The target was a BON domain-containing protein from Pseudomonadota, possibly a single domain of a longer chain. The site lay along the edge of a β-sheet and extended onto a neighbouring helix, and the binder was a nanobody.

Target sequence: MDYFKNESEVMIIKGQNHDLNIENRLDRVSLYGSVDITHDQEGLAQALRLKRVVDGMVSALSEEQGRGMLPDKVAPAMGNE

Starting nanobody: EVQLVESGGGVVQPGGSLRLSCAASGFTFGDYYMSWVRQAPGKGPEWVSSINGDGGIEYYADSVKGRFTISRDNSKNTLYLQMNSLRPEDTALYYCAREIGEGEGRIDKSSQGTLVTVSS

Structure prediction before any mutation:
Amino acid sequence: MDYFKNESEVMIIKGQNHDLNIENRLDRVSLYGSVDITHDQEGLAQALRLKRVVDGMVSALSEEQGRGMLPDKVAPAMGNE
Amino acid sequence: EVQLVESGGGVVQPGGSLRLSCAASGFTFGDYYMSWVRQAPGKGPEWVSSINGDGGIEYYADSVKGRFTISRDNSKNTLYLQMNSLRPEDTALYYCAREIGEGEGRIDKSSQGTLVTVSS
């Protein structure tokens, strides 16, 4: 996913009962839903998927900050349904 | 040799459903991200959906999220695309592709394609 660079990508991390949805936008990334991190090998695999997502967002935001392009605050999201 | 052979295309009415299949051979299927790409007449290729090797992560273009579902069965070396609530703008040649890398959209092999026509 090219975090904060488009509004056209959706990622779904699959869980046993519920899914975590990750929607890319230019001014934010929206994460919603739920996944369980079980105390087993599958839980470790899932935690690593989440870590990769969070690390990707941190990398993208840090790059923008280093270029002086990161605003202090964006407007609250407009309702969309 | 690496082969990807798709099937399941056809003509459906708006609001209809189709399920595409893609049979893979000649490589370790479960090691690769797989994708569906479509090309409408007179247009360039448009990425539709991708899935990681074990199926734990699904990716969708925003235009198809909630209507299309990608899946895979690694025991059958088969990729699927379930297309629901089809619209005329979904009319395209659909083909499956093998990605290189981890969800970066780099394609090194693709199928020939199956035509999906959504028309009244």

Residues are numbered sequentially along each chain, not by an antibody scheme. Every structure and outcome here was computed, and none has experimental support.

In the starting model, binder G56, E58, Y60 and D62 made backbone hydrogen bonds with target K14, I12, V10 and S8, respectively, much like an extra strand of the sheet. Binder I57 and Y59 rested against target M11. Salt bridges surrounded this core, joining binder D54, E58, K65 and E102 to target R49, K14, E23 and R52, in that order. Each trial changed the best design so far, which I call the parent sequence.

Trial 1 was E58M. Besides pairing with the backbone of target I12, the glutamate lay against target K14 and formed a salt bridge with it. The change was predicted to be a large setback, and the nanobody could no longer be placed reliably. Methionine has the length but not the charge, which suggested that the attraction to the lysine mattered.

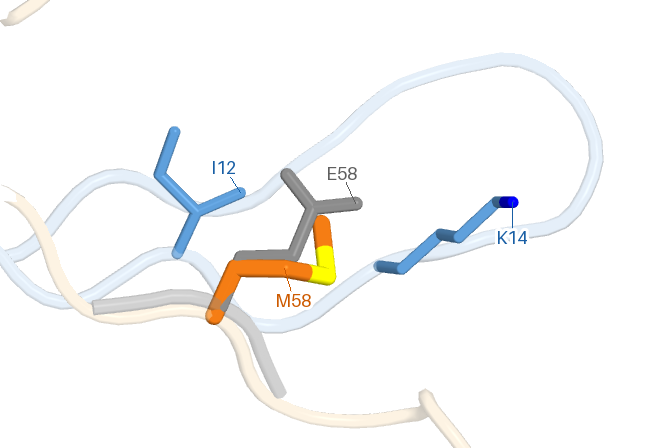
Binder E58M beside target I12 and K14, with the old side chain gray, the new one orange and target residues blue. Only one of the repeated predictions is pictured each time, with dashes for its possible hydrogen bonds; the text goes by what most predictions agree on, which may be fewer bonds.

Trial 2 combined G53K/I107L, at two binder positions that had no lasting contact with the target. The bottom line was predicted binding essentially unaffected, so the parent sequence stayed. Neither new side chain engaged the target, which probably explains the indifference.

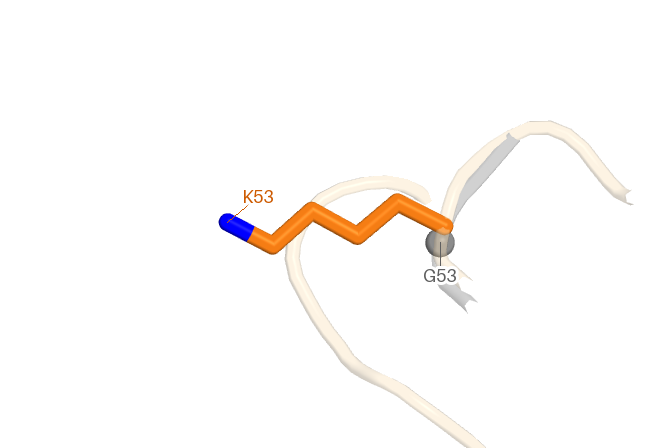
Binder G53K, with no target residue near enough to draw.

Trial 3 made Y33E/G56D. Binder Y33 only grazed target R52, while G56 bonded to the backbone of target K14. Versus the parent sequence, the variant was predicted to bind worse. D56 kept the backbone bond and added packing and a salt bridge with target R49, whereas E33 made no steady contact. Those contacts do not explain the loss, and either change could have caused it.

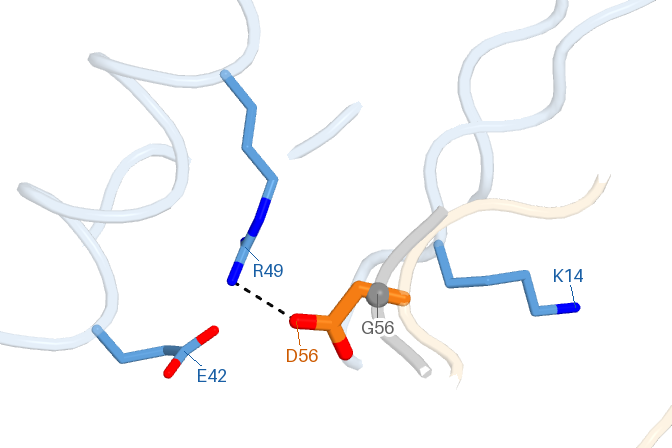
Binder G56D with target K14, E42 and R49.

Trial 4, D54I/E58Y, replaced the acids paired with target R49 and K14. With these changes introduced, the computed verdict was severe impairment. No trustworthy pose emerged. Removing both charges from a positively charged part of the site was a plausible cause, though their shares could not be separated.

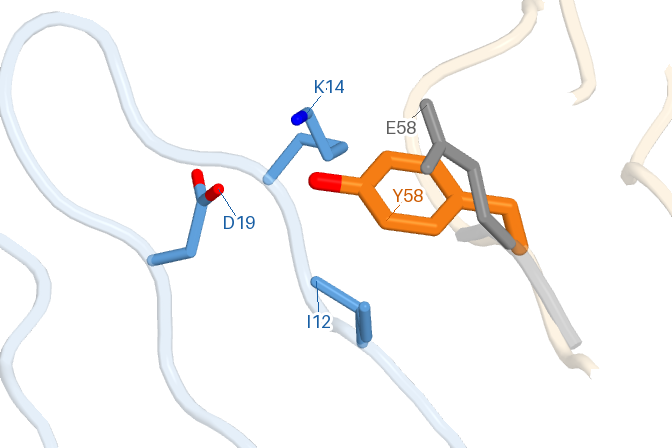
Binder E58Y, overlaid on the parent pose, with target I12 and K14.

Trial 5 tried G56D/E58W, at two residues that held target K14, the first by its backbone and the second by its side chain. The prediction was that, if tested, the pair should come out far behind the parent sequence. Its placement was uncertain. As in the first trial, I suspected the missing glutamate.

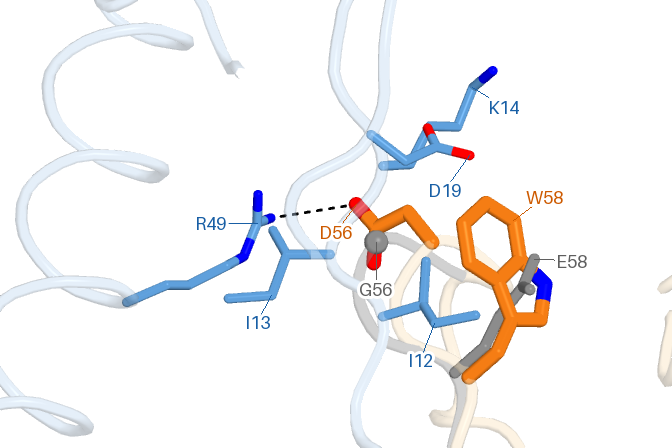
Binder G56D/E58W with target I12, I13, K14, D19 and R49.

Trial 6, D54G/Y59W, removed the acid facing target R49 and enlarged the ring lying on target M11. The modelling made this a likely major setback, with no dependable arrangement of the two proteins. A lost salt bridge, a looser loop or a crowded ring could each have contributed.

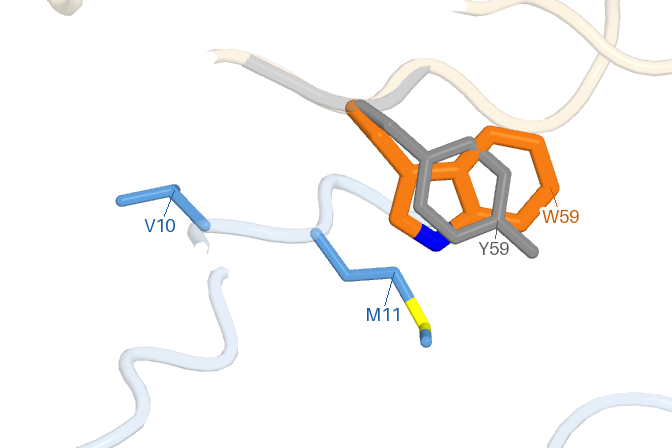
Binder Y59W, overlaid on the parent pose, with target V10 and M11.

Trial 7 put a small polar residue in place of the glutamate paired with target K14, as E58T. The upshot was much poorer predicted binding, and the pose was unresolved. Threonine generally suits β-strands, so a taste for strand geometry apparently could not replace the reach and charge of glutamate.

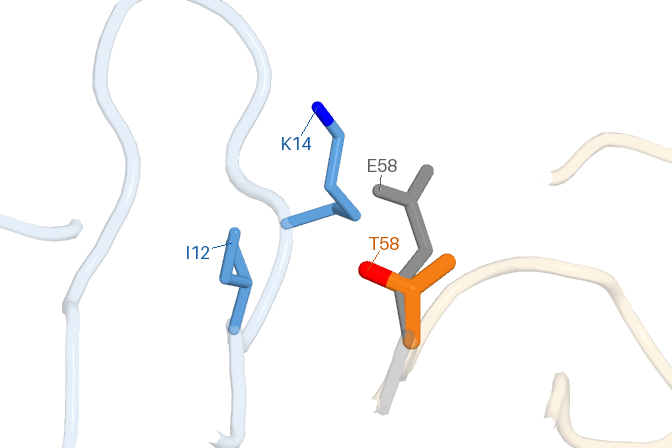
Binder E58T, overlaid on the parent pose, with target I12 and K14.

Trial 8 was D54R/G56N, altering the salt-bridge partner of target R49 and the backbone partner of target K14. Against the parent sequence, it was expected to bind far worse. No contacts could be assigned with confidence. An arginine facing target R49 could turn attraction into repulsion, although the asparagine may also have played a part.

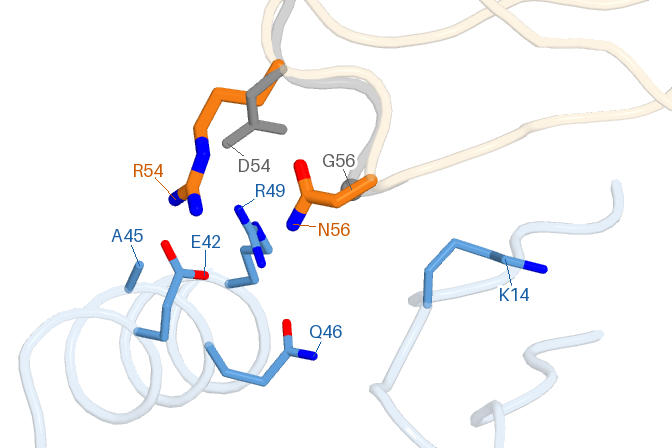
Binder D54R/G56N, overlaid on the parent pose, with target K14, E42, A45, Q46 and R49.

Trial 9 made I57T, where the isoleucine nestled against target M11 and R49. With threonine introduced, the predicted verdict was impairment, though milder than for the changes at binder position 58. The model did not settle on a pose. The shorter side chain probably covered less of the methionine and of the arginine's aliphatic stem.

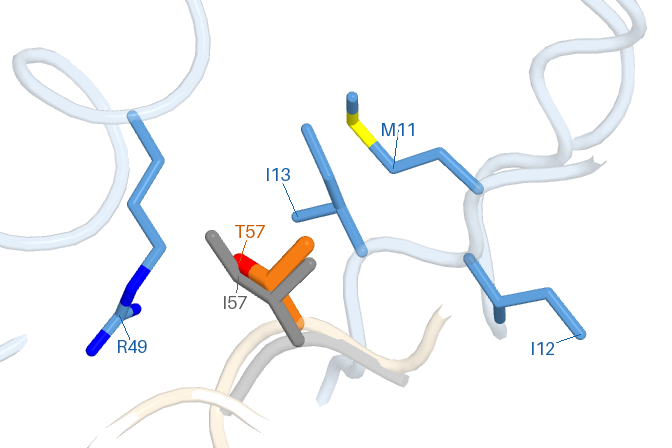
Binder I57T with target M11, I12, I13 and R49.

Trial 10, D54N/I107L, turned the acid facing target R49 into an amide and altered a residue with no stable contact. If tested, it was expected to fall far behind the parent sequence, and it gave no reliable complex. Since I107L had been tolerated alongside G53K, the lost charge at binder position 54 was the likelier cause, though it was not isolated.

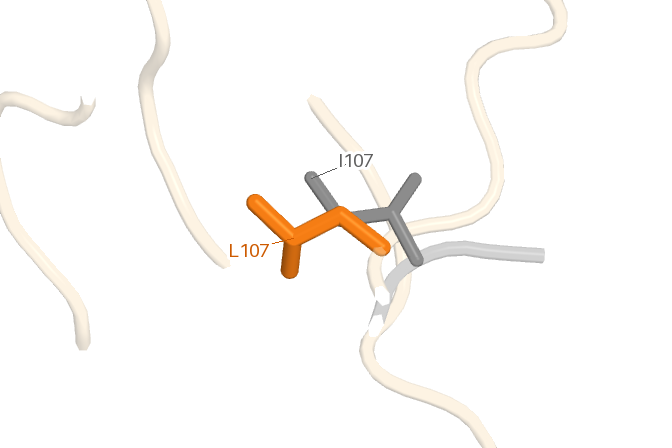
Binder I107L, overlaid on the parent pose, with no target residue near enough to draw.

Trial 11 combined I57T/E58Q, at neighbours that together touched target M11, R49, I12 and K14. This was likely a large setback, by the prediction, and the interface was left undefined. Glutamine keeps the shape of glutamate without its charge, so the result fitted a need for the acid, but I57T had already been costly alone.

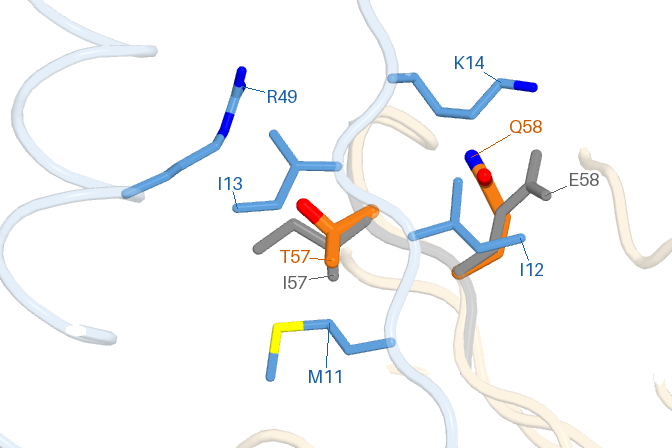
Binder I57T/E58Q, overlaid on the parent pose, with target M11, I12, I13, K14 and R49.

Trial 12 was G55K, at a glycine that merely brushed target K14. The bottom line was far poorer modelled binding, without a credible pose. So slight an original contact could hardly explain that. The loop may need glycine's backbone freedom, or a lysine may be unwelcome so near target R49.

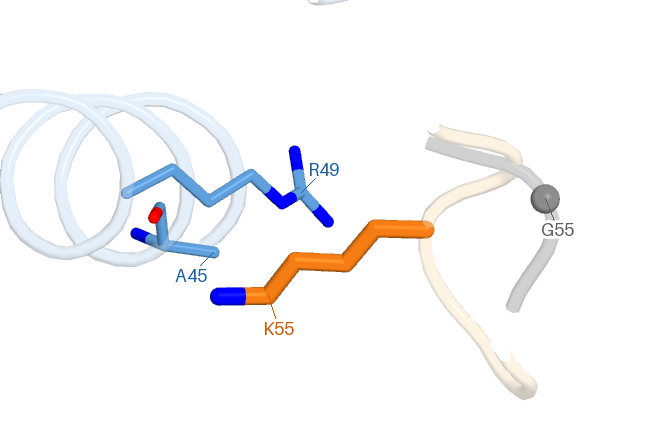
Binder G55K, overlaid on the parent pose, with target A45 and R49.

Trial 13 gave the same lightly contacting glycine an uncharged ring, as G55Y. Relative to the parent sequence, it was predicted to bind much worse, and again its position was uncertain. With two such different side chains faring alike, limited room or backbone geometry seemed a better explanation than charge.

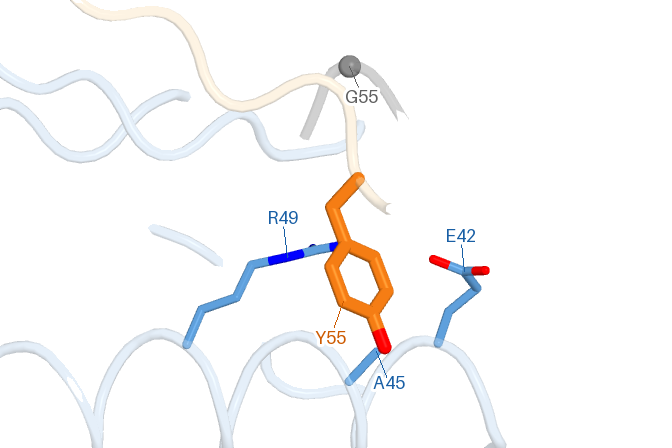
Binder G55Y, overlaid on the parent pose, with target E42, A45 and R49.

Trial 14 took E58W alone, replacing the glutamate that engaged target I12 and K14. Once tryptophan was introduced, the computed verdict was heavy impairment, with no well-defined complex. An aromatic ring can stack against lysine, but here it apparently offered no substitute for the salt bridge.

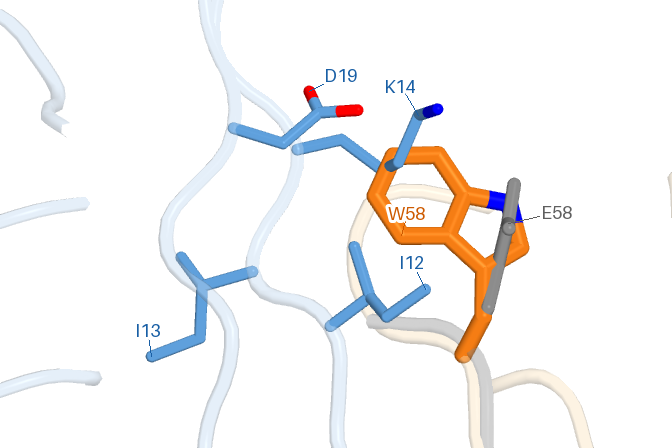
Binder E58W, overlaid on the parent pose, with target I12, I13, K14 and D19.

Trial 15 made G105K in the nanobody's CDR3 loop, where the glycine had no persistent contact. The model indicated that, if tested, it should come out ahead of the parent sequence. The lysine formed a salt bridge with target E9, so the gain probably came from reaching an unused acid on the strand already engaged. G105K was carried forward.

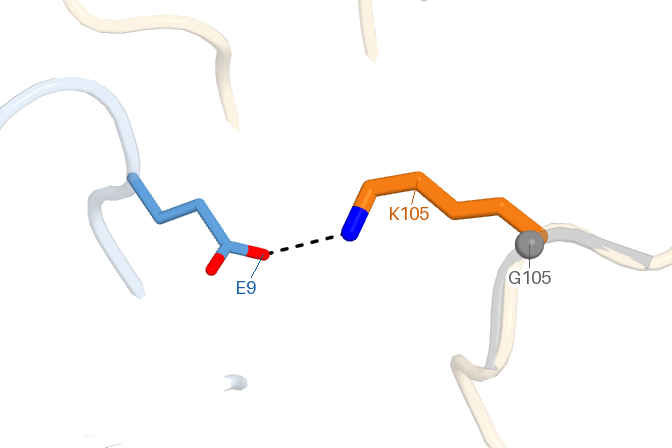
Binder G105K with target E9.

Trial 16 added D54E/E102I to this new parent sequence, changing the partners of target R49 and R52. The pair was predicted to be a serious setback, and no pose could be trusted. Isoleucine cannot form a salt bridge, and the longer acid at binder position 54 may have been misaligned; either could have been responsible.

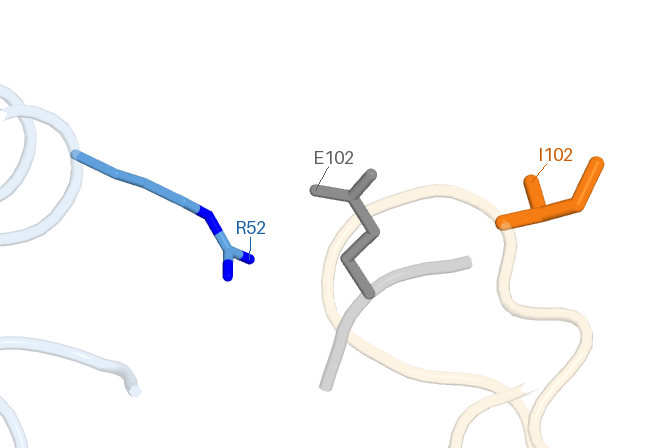
Binder E102I, overlaid on the parent pose, with target R52.

Trial 17 changed only the partner of target R52, with E102P. The result was much poorer predicted binding. Proline made no lasting contact with the target. Losing the salt bridge was the simplest explanation, although proline could also have reshaped CDR3.

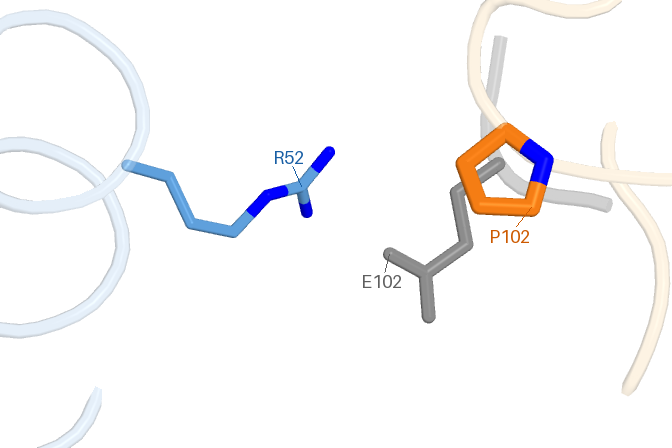
Binder E102P with target R52.

Trial 18 was I57E/G103Y. The isoleucine lay against target M11 and R49, while the glycine had no regular partner. Versus the parent sequence, the variant was predicted to bind better, and both changes were kept. Binder E57 preserved the packing and formed salt bridges with target R49 and R52, while binder E102 lost its bridge to the latter. Binder Y103 settled against target M1 and E9 and hydrogen-bonded to that glutamate.

Unlike threonine, glutamate at position 57 seemed long enough to cover the methionine while also bringing a charge to the arginines. The tyrosine widened the interface at the same time, so neither change could take the credit alone.

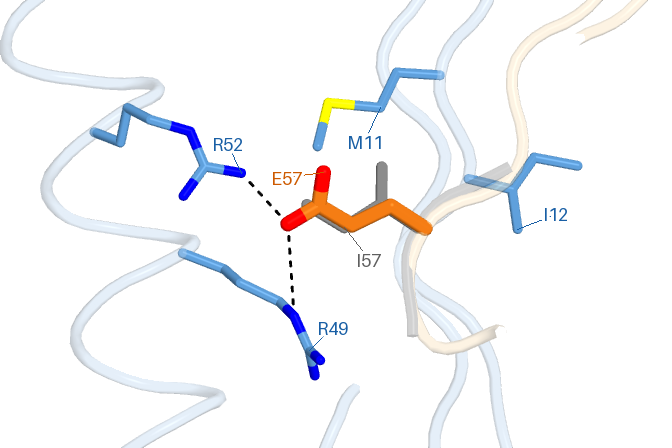
Binder I57E with target M11, I12, R49 and R52.

Trial 19 made G53K/G56L. The first glycine had no stable contact, and the second bonded to the backbone of target K14. With both introduced, the predicted verdict was improvement, and they were retained. Binder L56 kept the backbone bond and now also packed against target K14, while binder K53 found no steady partner. Leucine covering the lysine's hydrocarbon stem was a reasonable explanation, but it was never tried alone.

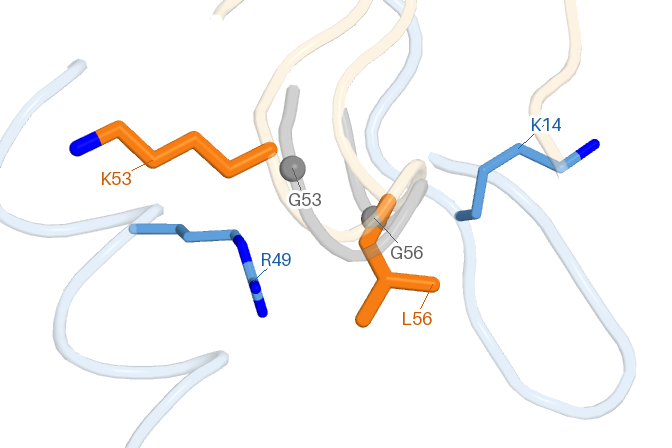
Binder G53K/G56L with target K14 and R49.

The best design therefore carried G53K/G56L/I57E/G103Y/G105K. It was predicted to bind far better than the starting nanobody, with a confidently modelled interface.

Final nanobody: EVQLVESGGGVVQPGGSLRLSCAASGFTFGDYYMSWVRQAPGKGPEWVSSINKDGLEEYYADSVKGRFTISRDNSKNTLYLQMNSLRPEDTALYYCAREIGEYEKRIDKSSQGTLVTVSS

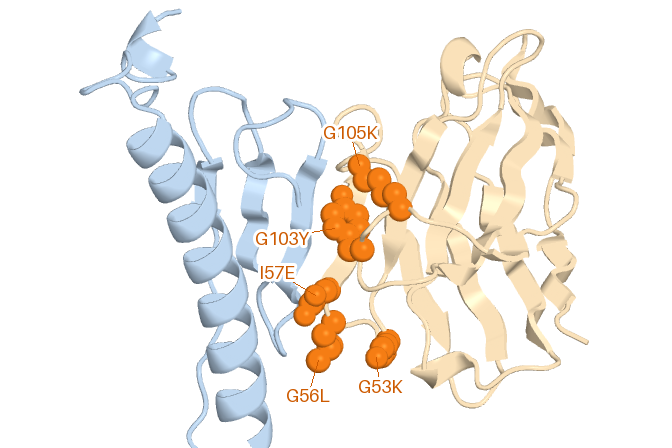
The final complex, with the target pale blue, the binder pale orange and side chains that differ from the start as orange spheres.

Taken together, the predictions favored a binder that paired with the target's edge strand through the backbone of positions 56, 58, 60 and 62, and matched the charges around it. The clearest side-chain preference was for binder E58 against target K14, since methionine, threonine and tryptophan each did far worse on their own. Binder position 55 favored glycine. D54, facing target R49, also seemed worth keeping, though it was only changed in pairs. Target R52 appeared to want an acidic partner, supplied first by binder E102 and finally by E57.

Around these, the best model had leucine at binder position 56 against target K14, a long acid at 57 over target M11, and tyrosine at 103 and lysine at 105 converging on target E9. Binder Y59 covered target M1 and M11, and binder Y60 covered target I12, while binder D62 and K65 bridged to target R25 and E23, but their individual worth was not tested. The predictions argued against neutralizing or reversing the interface acids, adding bulk at binder position 55, shortening 57 to threonine or putting proline at 102. An added salt bridge did not guarantee a gain, and the favored designs extended the interface while leaving the strand pairing, D54, G55 and E58 of the binder intact.